# Mutating a nanobody against mRNA interferase

The target, mRNA interferase: MVKRGDVYYADLSPVVGSEQGGTRPVLIIQNDIGNRHSPTVIVAAITAKIQKAKLPTHVEAMRKDGFDRDSVILLEQVRTIDKQRLTDKITHLDDELMGKVDHALVISLGLIDL

The starting nanobody, numbered sequentially along its chain: QVQLVESGGALVQPGGSLRLSCAASGFTFGSGIMRWYRQAPGKEREWVAGISGGVDTTKYEDSVKGRFTISRDDARNTVYLQMNSLKPEDTAVYYCAKGDPSSFDPRPRYWGQGTQVTVSS

In silico complex, binder last:
Amino acid sequence: MVKRGDVYYADLSPVVGSEQGGTRPVLIIQNDIGNRHSPTVIVAAITAKIQKAKLPTHVEAMRKDGFDRDSVILLEQVRTIDKQRLTDKITHLDDELMGKVDHALVISLGLIDL
Amino acid sequence: QVQLVESGGALVQPGGSLRLSCAASGFTFGSGIMRWYRQAPGKEREWVAGISGGVDTTKYEDSVKGRFTISRDDARNTVYLQMNSLKPEDTAVYYCAKGDPSSFDPRPRYWGQGTQVTVSS
Repeated sequence: MVKRGDVYYADLSPVVGSEQGGTRPVLIIQNDIGNRHSPTVIVAAITAKIQKAKLPTHVEAMRKDGFDRDSVILLEQVRTIDKQRLTDKITHLDDELMGKVDHALVISLGLIDL
Repeated sequence: QVQLVESGGALVQPGGSLRLSCAASGFTFGSGIMRWYRQAPGKEREWVAGISGGVDTTKYEDSVKGRFTISRDDARNTVYLQMNSLKPEDTAVYYCAKGDPSSFDPRPRYWGQGTQVTVSS
């Protein structure tokens, strides 16, 4: 069963133009009641590149967290996708990192002022 | 070219132990991450465990935590999965896998052929 805090690869095909392949890592941010009962999940996109300037909605996820390369979770890039788009799970984020994710989500969704 | 070869799968009784090996060639482990997956008959392949080099981090799926231990021997370029307290639901083909950090495709790109573990009551 898919759980909040899991990291999967998701096939986001079709891709357009210079988009990186149809598959990229995504973080499951949907609550586990929804994860159990819904055909869809709510995810945040993950990129393998870290730029100098970053947003308060970016959370770093390092190789020590189970990633093949240092990555950034983009809490401003939230999507609902069908579970059929998920392929292999690669890791699960610990509670401390998910705490940073939760804070970034609150900012991203406008639930607190910057 | 990267090649992964699993071995050590066997038929064991419930409560038994096995140690799986994944011998790698064509790259040096370094700080890379290696993962074990398993696929039971009629089920999708599932993540079991991962180990990253350099930072010595291990992670486990909840159903195996406390029973399975992932480790690596960099001198032998080999990853191990020590499986204790085996249960019938651990019956599966076990695969080791490695991503390609030079690719923008984040999927695990290199898979071994798998080794069969059967836990029979």

All structures and changes in binding described here were computed, not measured.

## Arginine 35 to serine, glycine 99 to arginine

This mutant looked like a worse predicted binder than the starting nanobody, which remained the working design. In CDR1, Arg35 had formed a salt bridge with target Asp68, hydrogen-bonded to the backbones of Gly66 and Ile90, and rested against Ile90. Gly99, in CDR3, had only grazed that aspartate. The mutant could not be placed confidently, and neither mutation could be blamed separately.

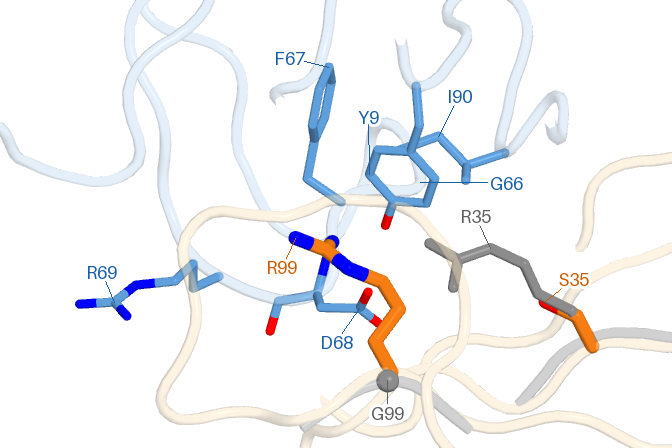
Arginine 35 to serine and glycine 99 to arginine on the earlier pose, with old side chains gray, new ones orange, and target residues including Asp68 and Ile90 blue. Dashes in these pictures mark polar contacts in a single prediction; the text counts only contacts that most of the models share.

## Arginine 35 to serine

The thing to know about this mutation alone is that it weakened the predicted interaction. No reliable pose emerged, but a short, neutral serine presumably could neither pair with target Asp68 nor span the distance to the target's backbone.

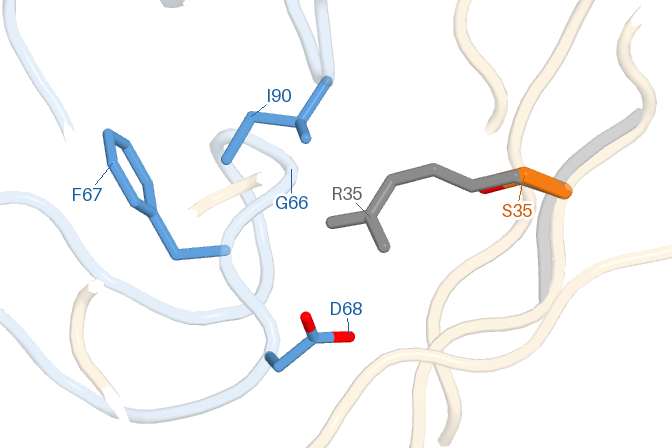
Arginine 35 to serine on the earlier pose, with target Gly66, Asp68 and Ile90.

## Glycine 53 to leucine, proline 106 to leucine

Predicted binding trailed that of the working design. Gly53, in CDR2, had made no steady contact, whereas CDR3's Pro106 had lain against target Tyr9, Thr23 and Arg24, its backbone hydrogen-bonded to Tyr9. Where either leucine went was uncertain.

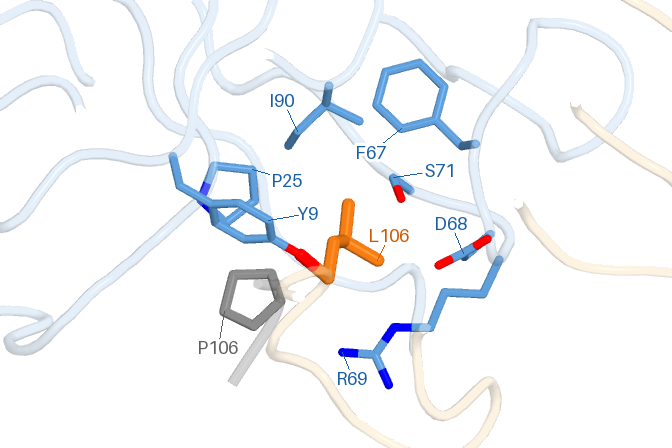
Proline 106 to leucine, with target Tyr9, Pro25 and Arg69.

## Proline 106 to aspartate

This was one to drop, predicted to bind worse. It had no dependable pose. Losing the proline ring may have loosened the loop and undone its fit against target Tyr9.

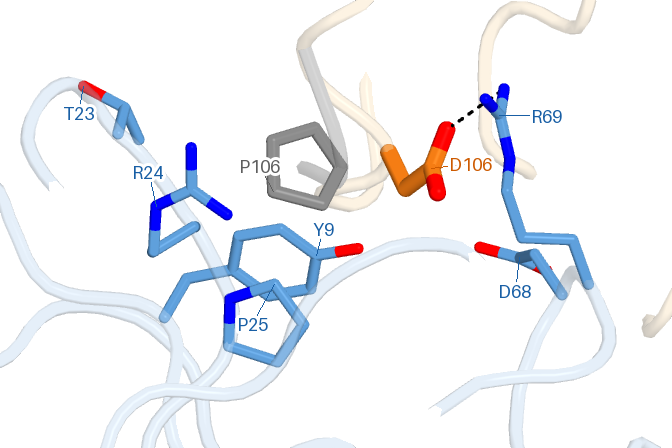
Proline 106 to aspartate, with target Tyr9, Thr23 and Arg24.

## Isoleucine 33 to leucine, glycine 99 to histidine

The modelling suggested this mutant might well bind less tightly than the working design. CDR1's Ile33 had packed against target Gly66 and Asp68. Leucine branches differently and might fit less snugly, but the pose was unresolved and the histidine could equally have been responsible.

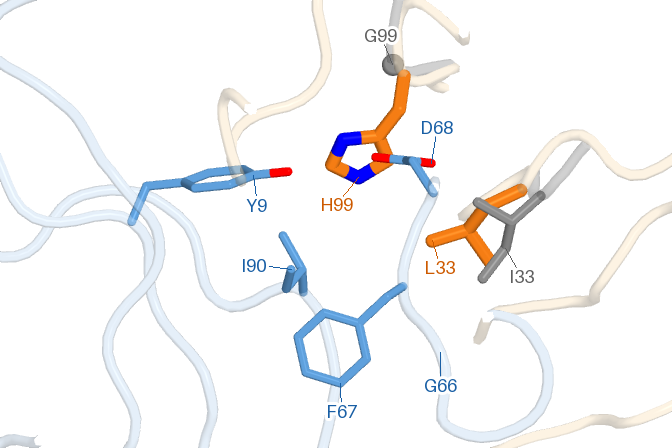
Isoleucine 33 to leucine and glycine 99 to histidine on the earlier pose, with target Gly66 and Asp68.

## Glycine 99 to histidine

The single mutant also looked like a worse predicted binder, and it found no convincing placement. Glycine had sat just within reach of target Asp68, so there was perhaps little room for a side chain.

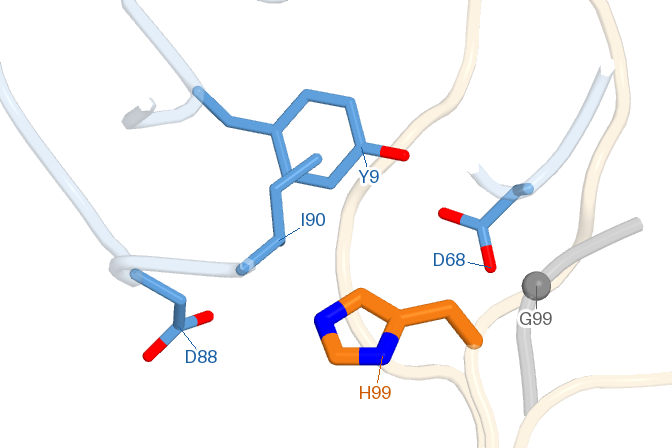
Glycine 99 to histidine, with target Tyr9, Asp68 and Ile90.

## Arginine 35 to tyrosine

This mutation weakened the computed interaction and left the pose uncertain. With both serine and tyrosine faring poorly, the pocket around target Asp68 seemed to need arginine's positive charge and hydrogen-bond donors, which bulk could not replace.

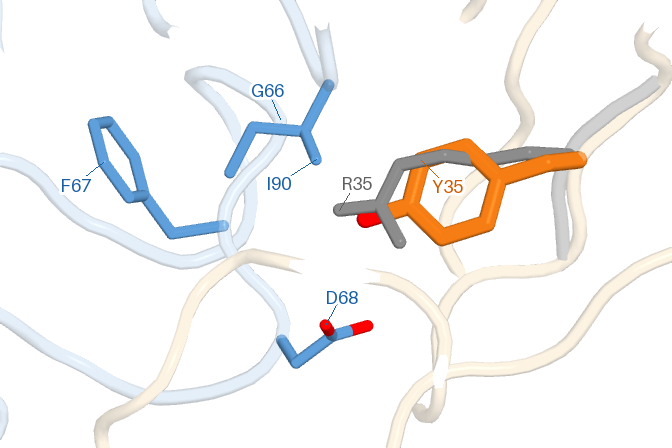
Arginine 35 to tyrosine on the earlier pose, with target Gly66, Asp68 and Ile90.

## Glycine 99 to asparagine, proline 106 to isoleucine

Modelled binding fell behind that of the working design, with no trustworthy structure to inspect. Glycine permits unusual backbone angles and proline restricts them, so either replacement could have reshaped CDR3 near target Asp68 and Tyr9.

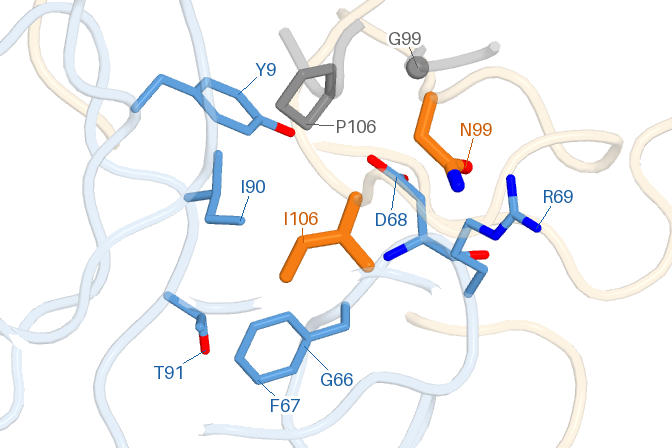
Glycine 99 to asparagine and proline 106 to isoleucine on the earlier pose, with target Tyr9 and Asp68.

## Valine 55 to tyrosine

This mutant was dropped as a poorer predicted binder. Val55, in CDR2, had merely brushed target Lys64, and the mutant could not be positioned reliably, so the contacts did not explain the loss.

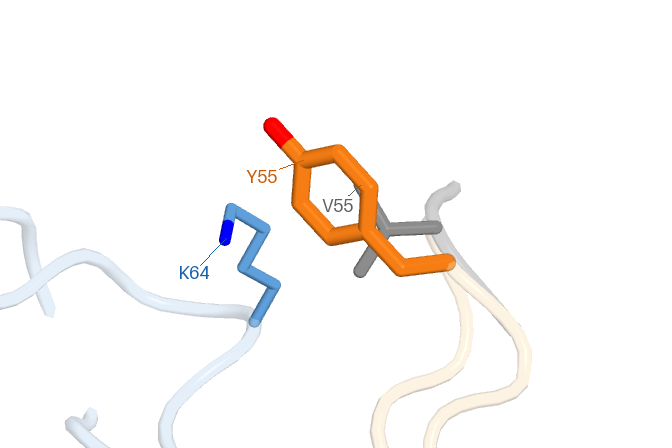
Valine 55 to tyrosine, with target Lys64.

## Proline 101 to aspartate

Taken alone, this mutation might well loosen binding, the prediction suggested. The backbone of Pro101, in CDR3, had hydrogen-bonded to target Arg69. Without a firm new pose, a floppier loop or repulsion from target Asp68 remained only possibilities.

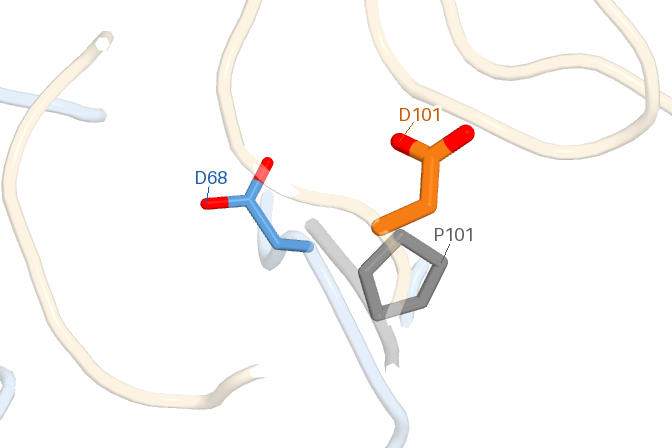
Proline 101 to aspartate, with target Asp68.

## Serine 31 to asparagine

Predicted binding resembled that of the working design, and serine stayed. Asparagine preserved this CDR1 position's backbone hydrogen bond to target Arg63 but lost the side-chain one, which apparently mattered little.

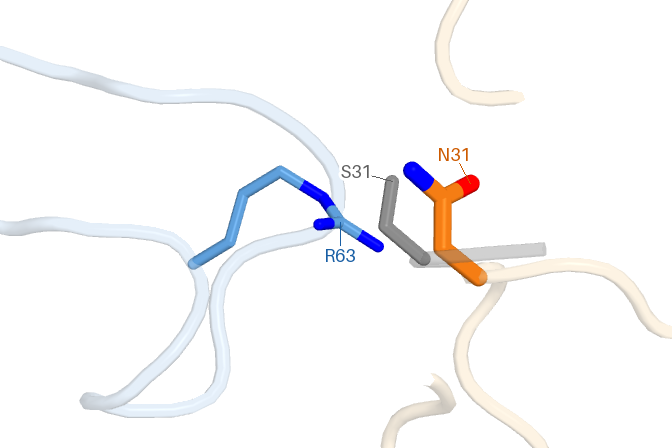
Serine 31 to asparagine, with target Arg63.

## Arginine 35 to phenylalanine, proline 106 to glutamine

Together these mutations weakened the predicted interaction, and no clear binding mode emerged. Phenylalanine could not supply the salt bridge to target Asp68, and glutamine replaced the ring that had rested on target Tyr9. Either could have hurt.

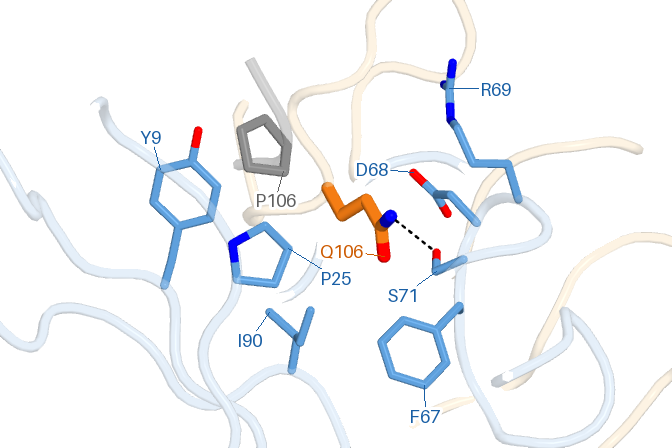
Proline 106 to glutamine, with target Tyr9, Pro25 and Arg69.

## Serine 103 to tyrosine, arginine 107 to glycine

Predicted binding far surpassed that of the working design, and both CDR3 mutations were carried forward. The contacts did not explain the gain. Tyr103 only skimmed target Arg69, as serine had, while Gly107 gave up arginine's packing against target Tyr9 and Thr23. Glycine may have let the loop relax, or removed an unfavorable charge near target Arg24, but neither mutation was tested alone.

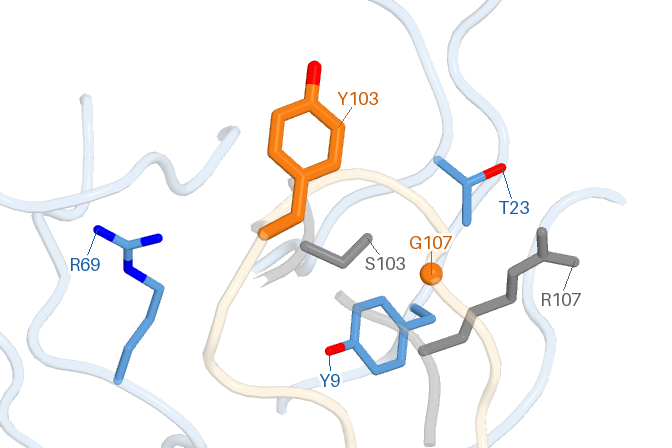
Serine 103 to tyrosine and arginine 107 to glycine, with target Tyr9, Thr23 and Arg69.

## Threonine 57 to glutamine, phenylalanine 104 to tyrosine

This pair was one to discard, expected to bind worse than the new working design. In CDR2, Gln57 packed against target Lys64, which threonine had hardly reached in that model. In CDR3, Phe104 had nestled among target Arg24, Pro25, Ile46, Thr47, Ala48 and Arg69. Tyr104 gained a hydrogen bond to the Ala48 backbone but kept its packing only with Arg24, Thr47 and Ala48. The cost could have come from either position.

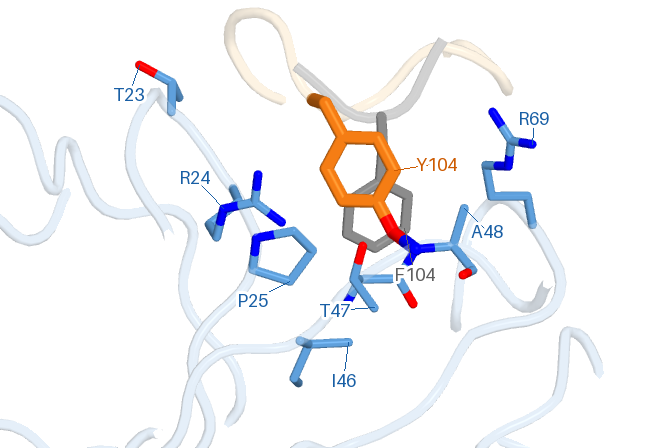
Phenylalanine 104 to tyrosine, with target Arg24, Thr47 and Ala48.

## Proline 108 to leucine

Taken alone, this mutation was predicted to tighten binding, and it joined the working design. Pro108, in CDR3, by then had no steady contact, whereas leucine reached target Tyr9 and Asp88. The added packing from a longer hydrophobic side chain probably outweighed the contact lost between nanobody Pro106 and target Thr23.

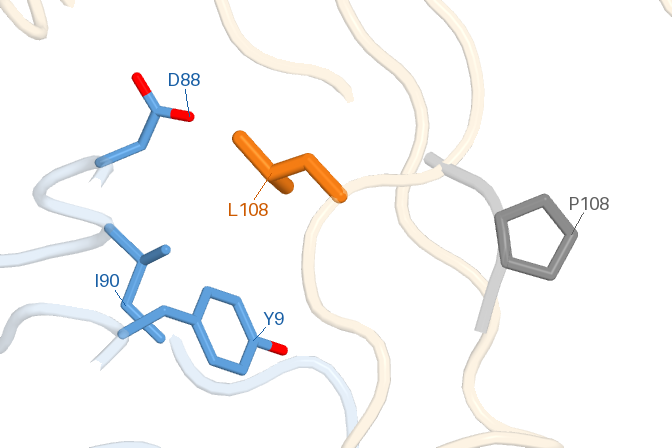
Proline 108 to leucine, with the old binder laid onto the new pose beside target Tyr9 and Asp88.

## Threonine 57 to serine, phenylalanine 104 to tyrosine

This mutant looked like a better predicted binder than the working design, and both mutations were kept. Thr57 had been packing against target Lys64; serine retained that contact and added a hydrogen bond to the lysine's backbone. Tyr104 only lightly touched the target patch around Arg24 and Thr47, where phenylalanine had packed.

The new hydrogen bond was a plausible source of the gain, since the same tyrosine had fared worse alongside Gln57. Leu108 had arrived in between, however, so the comparison did not isolate serine.

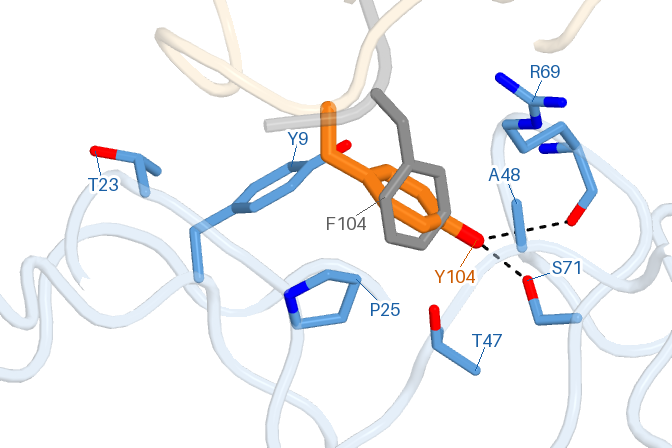
Phenylalanine 104 to tyrosine, with target Thr23, Pro25, Thr47 and Ala48.

## Serine 52 to tyrosine

The thing to know about this mutation is that it weakened the modelled interaction, so it was not kept. Ser52, in CDR2, had scarcely touched target Arg63. Tyrosine packed against target Gly66 and hydrogen-bonded to the Ile90 backbone, while nanobody Asp62 gained a salt bridge to target Lys3. But Ser57 lost both its hydrogen bond and its packing with target Lys64, suggesting that the large ring displaced more than it contributed.

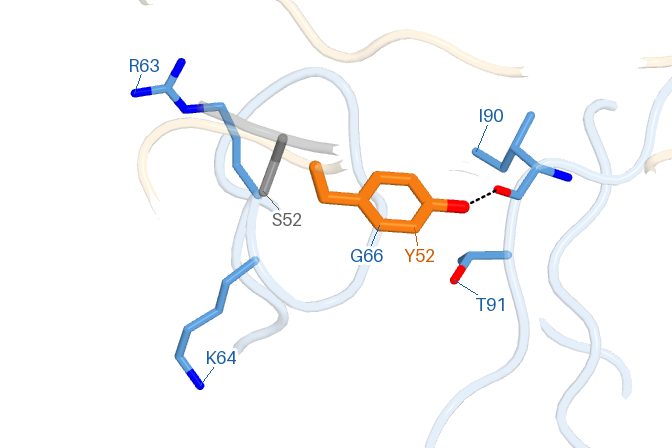
Serine 52 to tyrosine, with target Lys64, Gly66 and Ile90.

## The final design and what this target wants

The best design combined threonine 57 to serine, serine 103 to tyrosine, phenylalanine 104 to tyrosine, arginine 107 to glycine and proline 108 to leucine. It was predicted to bind far better than the starting nanobody, with a confidently modelled interface.

Its sequence: QVQLVESGGALVQPGGSLRLSCAASGFTFGSGIMRWYRQAPGKEREWVAGISGGVDSTKYEDSVKGRFTISRDDARNTVYLQMNSLKPEDTAVYYCAKGDPSYYDPGLRYWGQGTQVTVSS

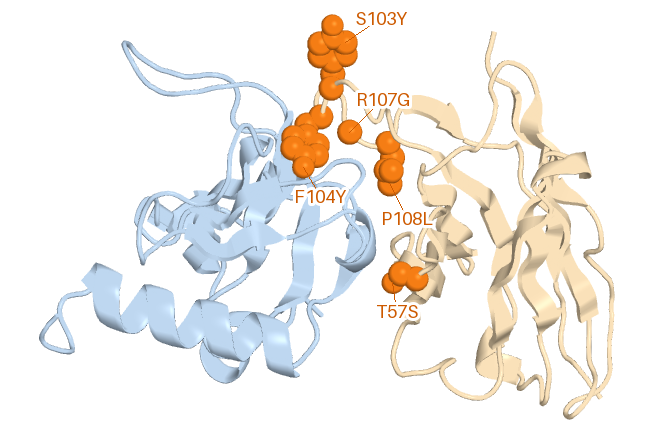
The final complex, with the target pale blue, the nanobody pale orange and the mutated side chains as orange spheres.

The predictions favored arginine at nanobody position 35, pairing with target Asp68 and bonding to the Gly66 and Ile90 backbones, with hydrophobic Ile33 alongside. In CDR2, they favored a small hydroxyl side chain at 57, which joined Val55 against target Lys64, while Lys59 lay on target Asp65.

Framework residues, never mutated here, carried much of the remaining interface. Aromatic Tyr37, Trp47 and Trp111 covered the target's Asp88 to Thr91 stretch, and Arg45 and Glu61 formed salt bridges with target Asp88 and Lys89, respectively. In CDR3, the predictions preferred Tyr103 together with Gly107, and leucine at 108. That loop showed no steady contacts in the final model, so its contribution may have been partly one of shape.

The predictions argued against replacing Arg35, putting aspartate in place of Pro101 or Pro106, and adding bulk at positions 52, 55 or 99.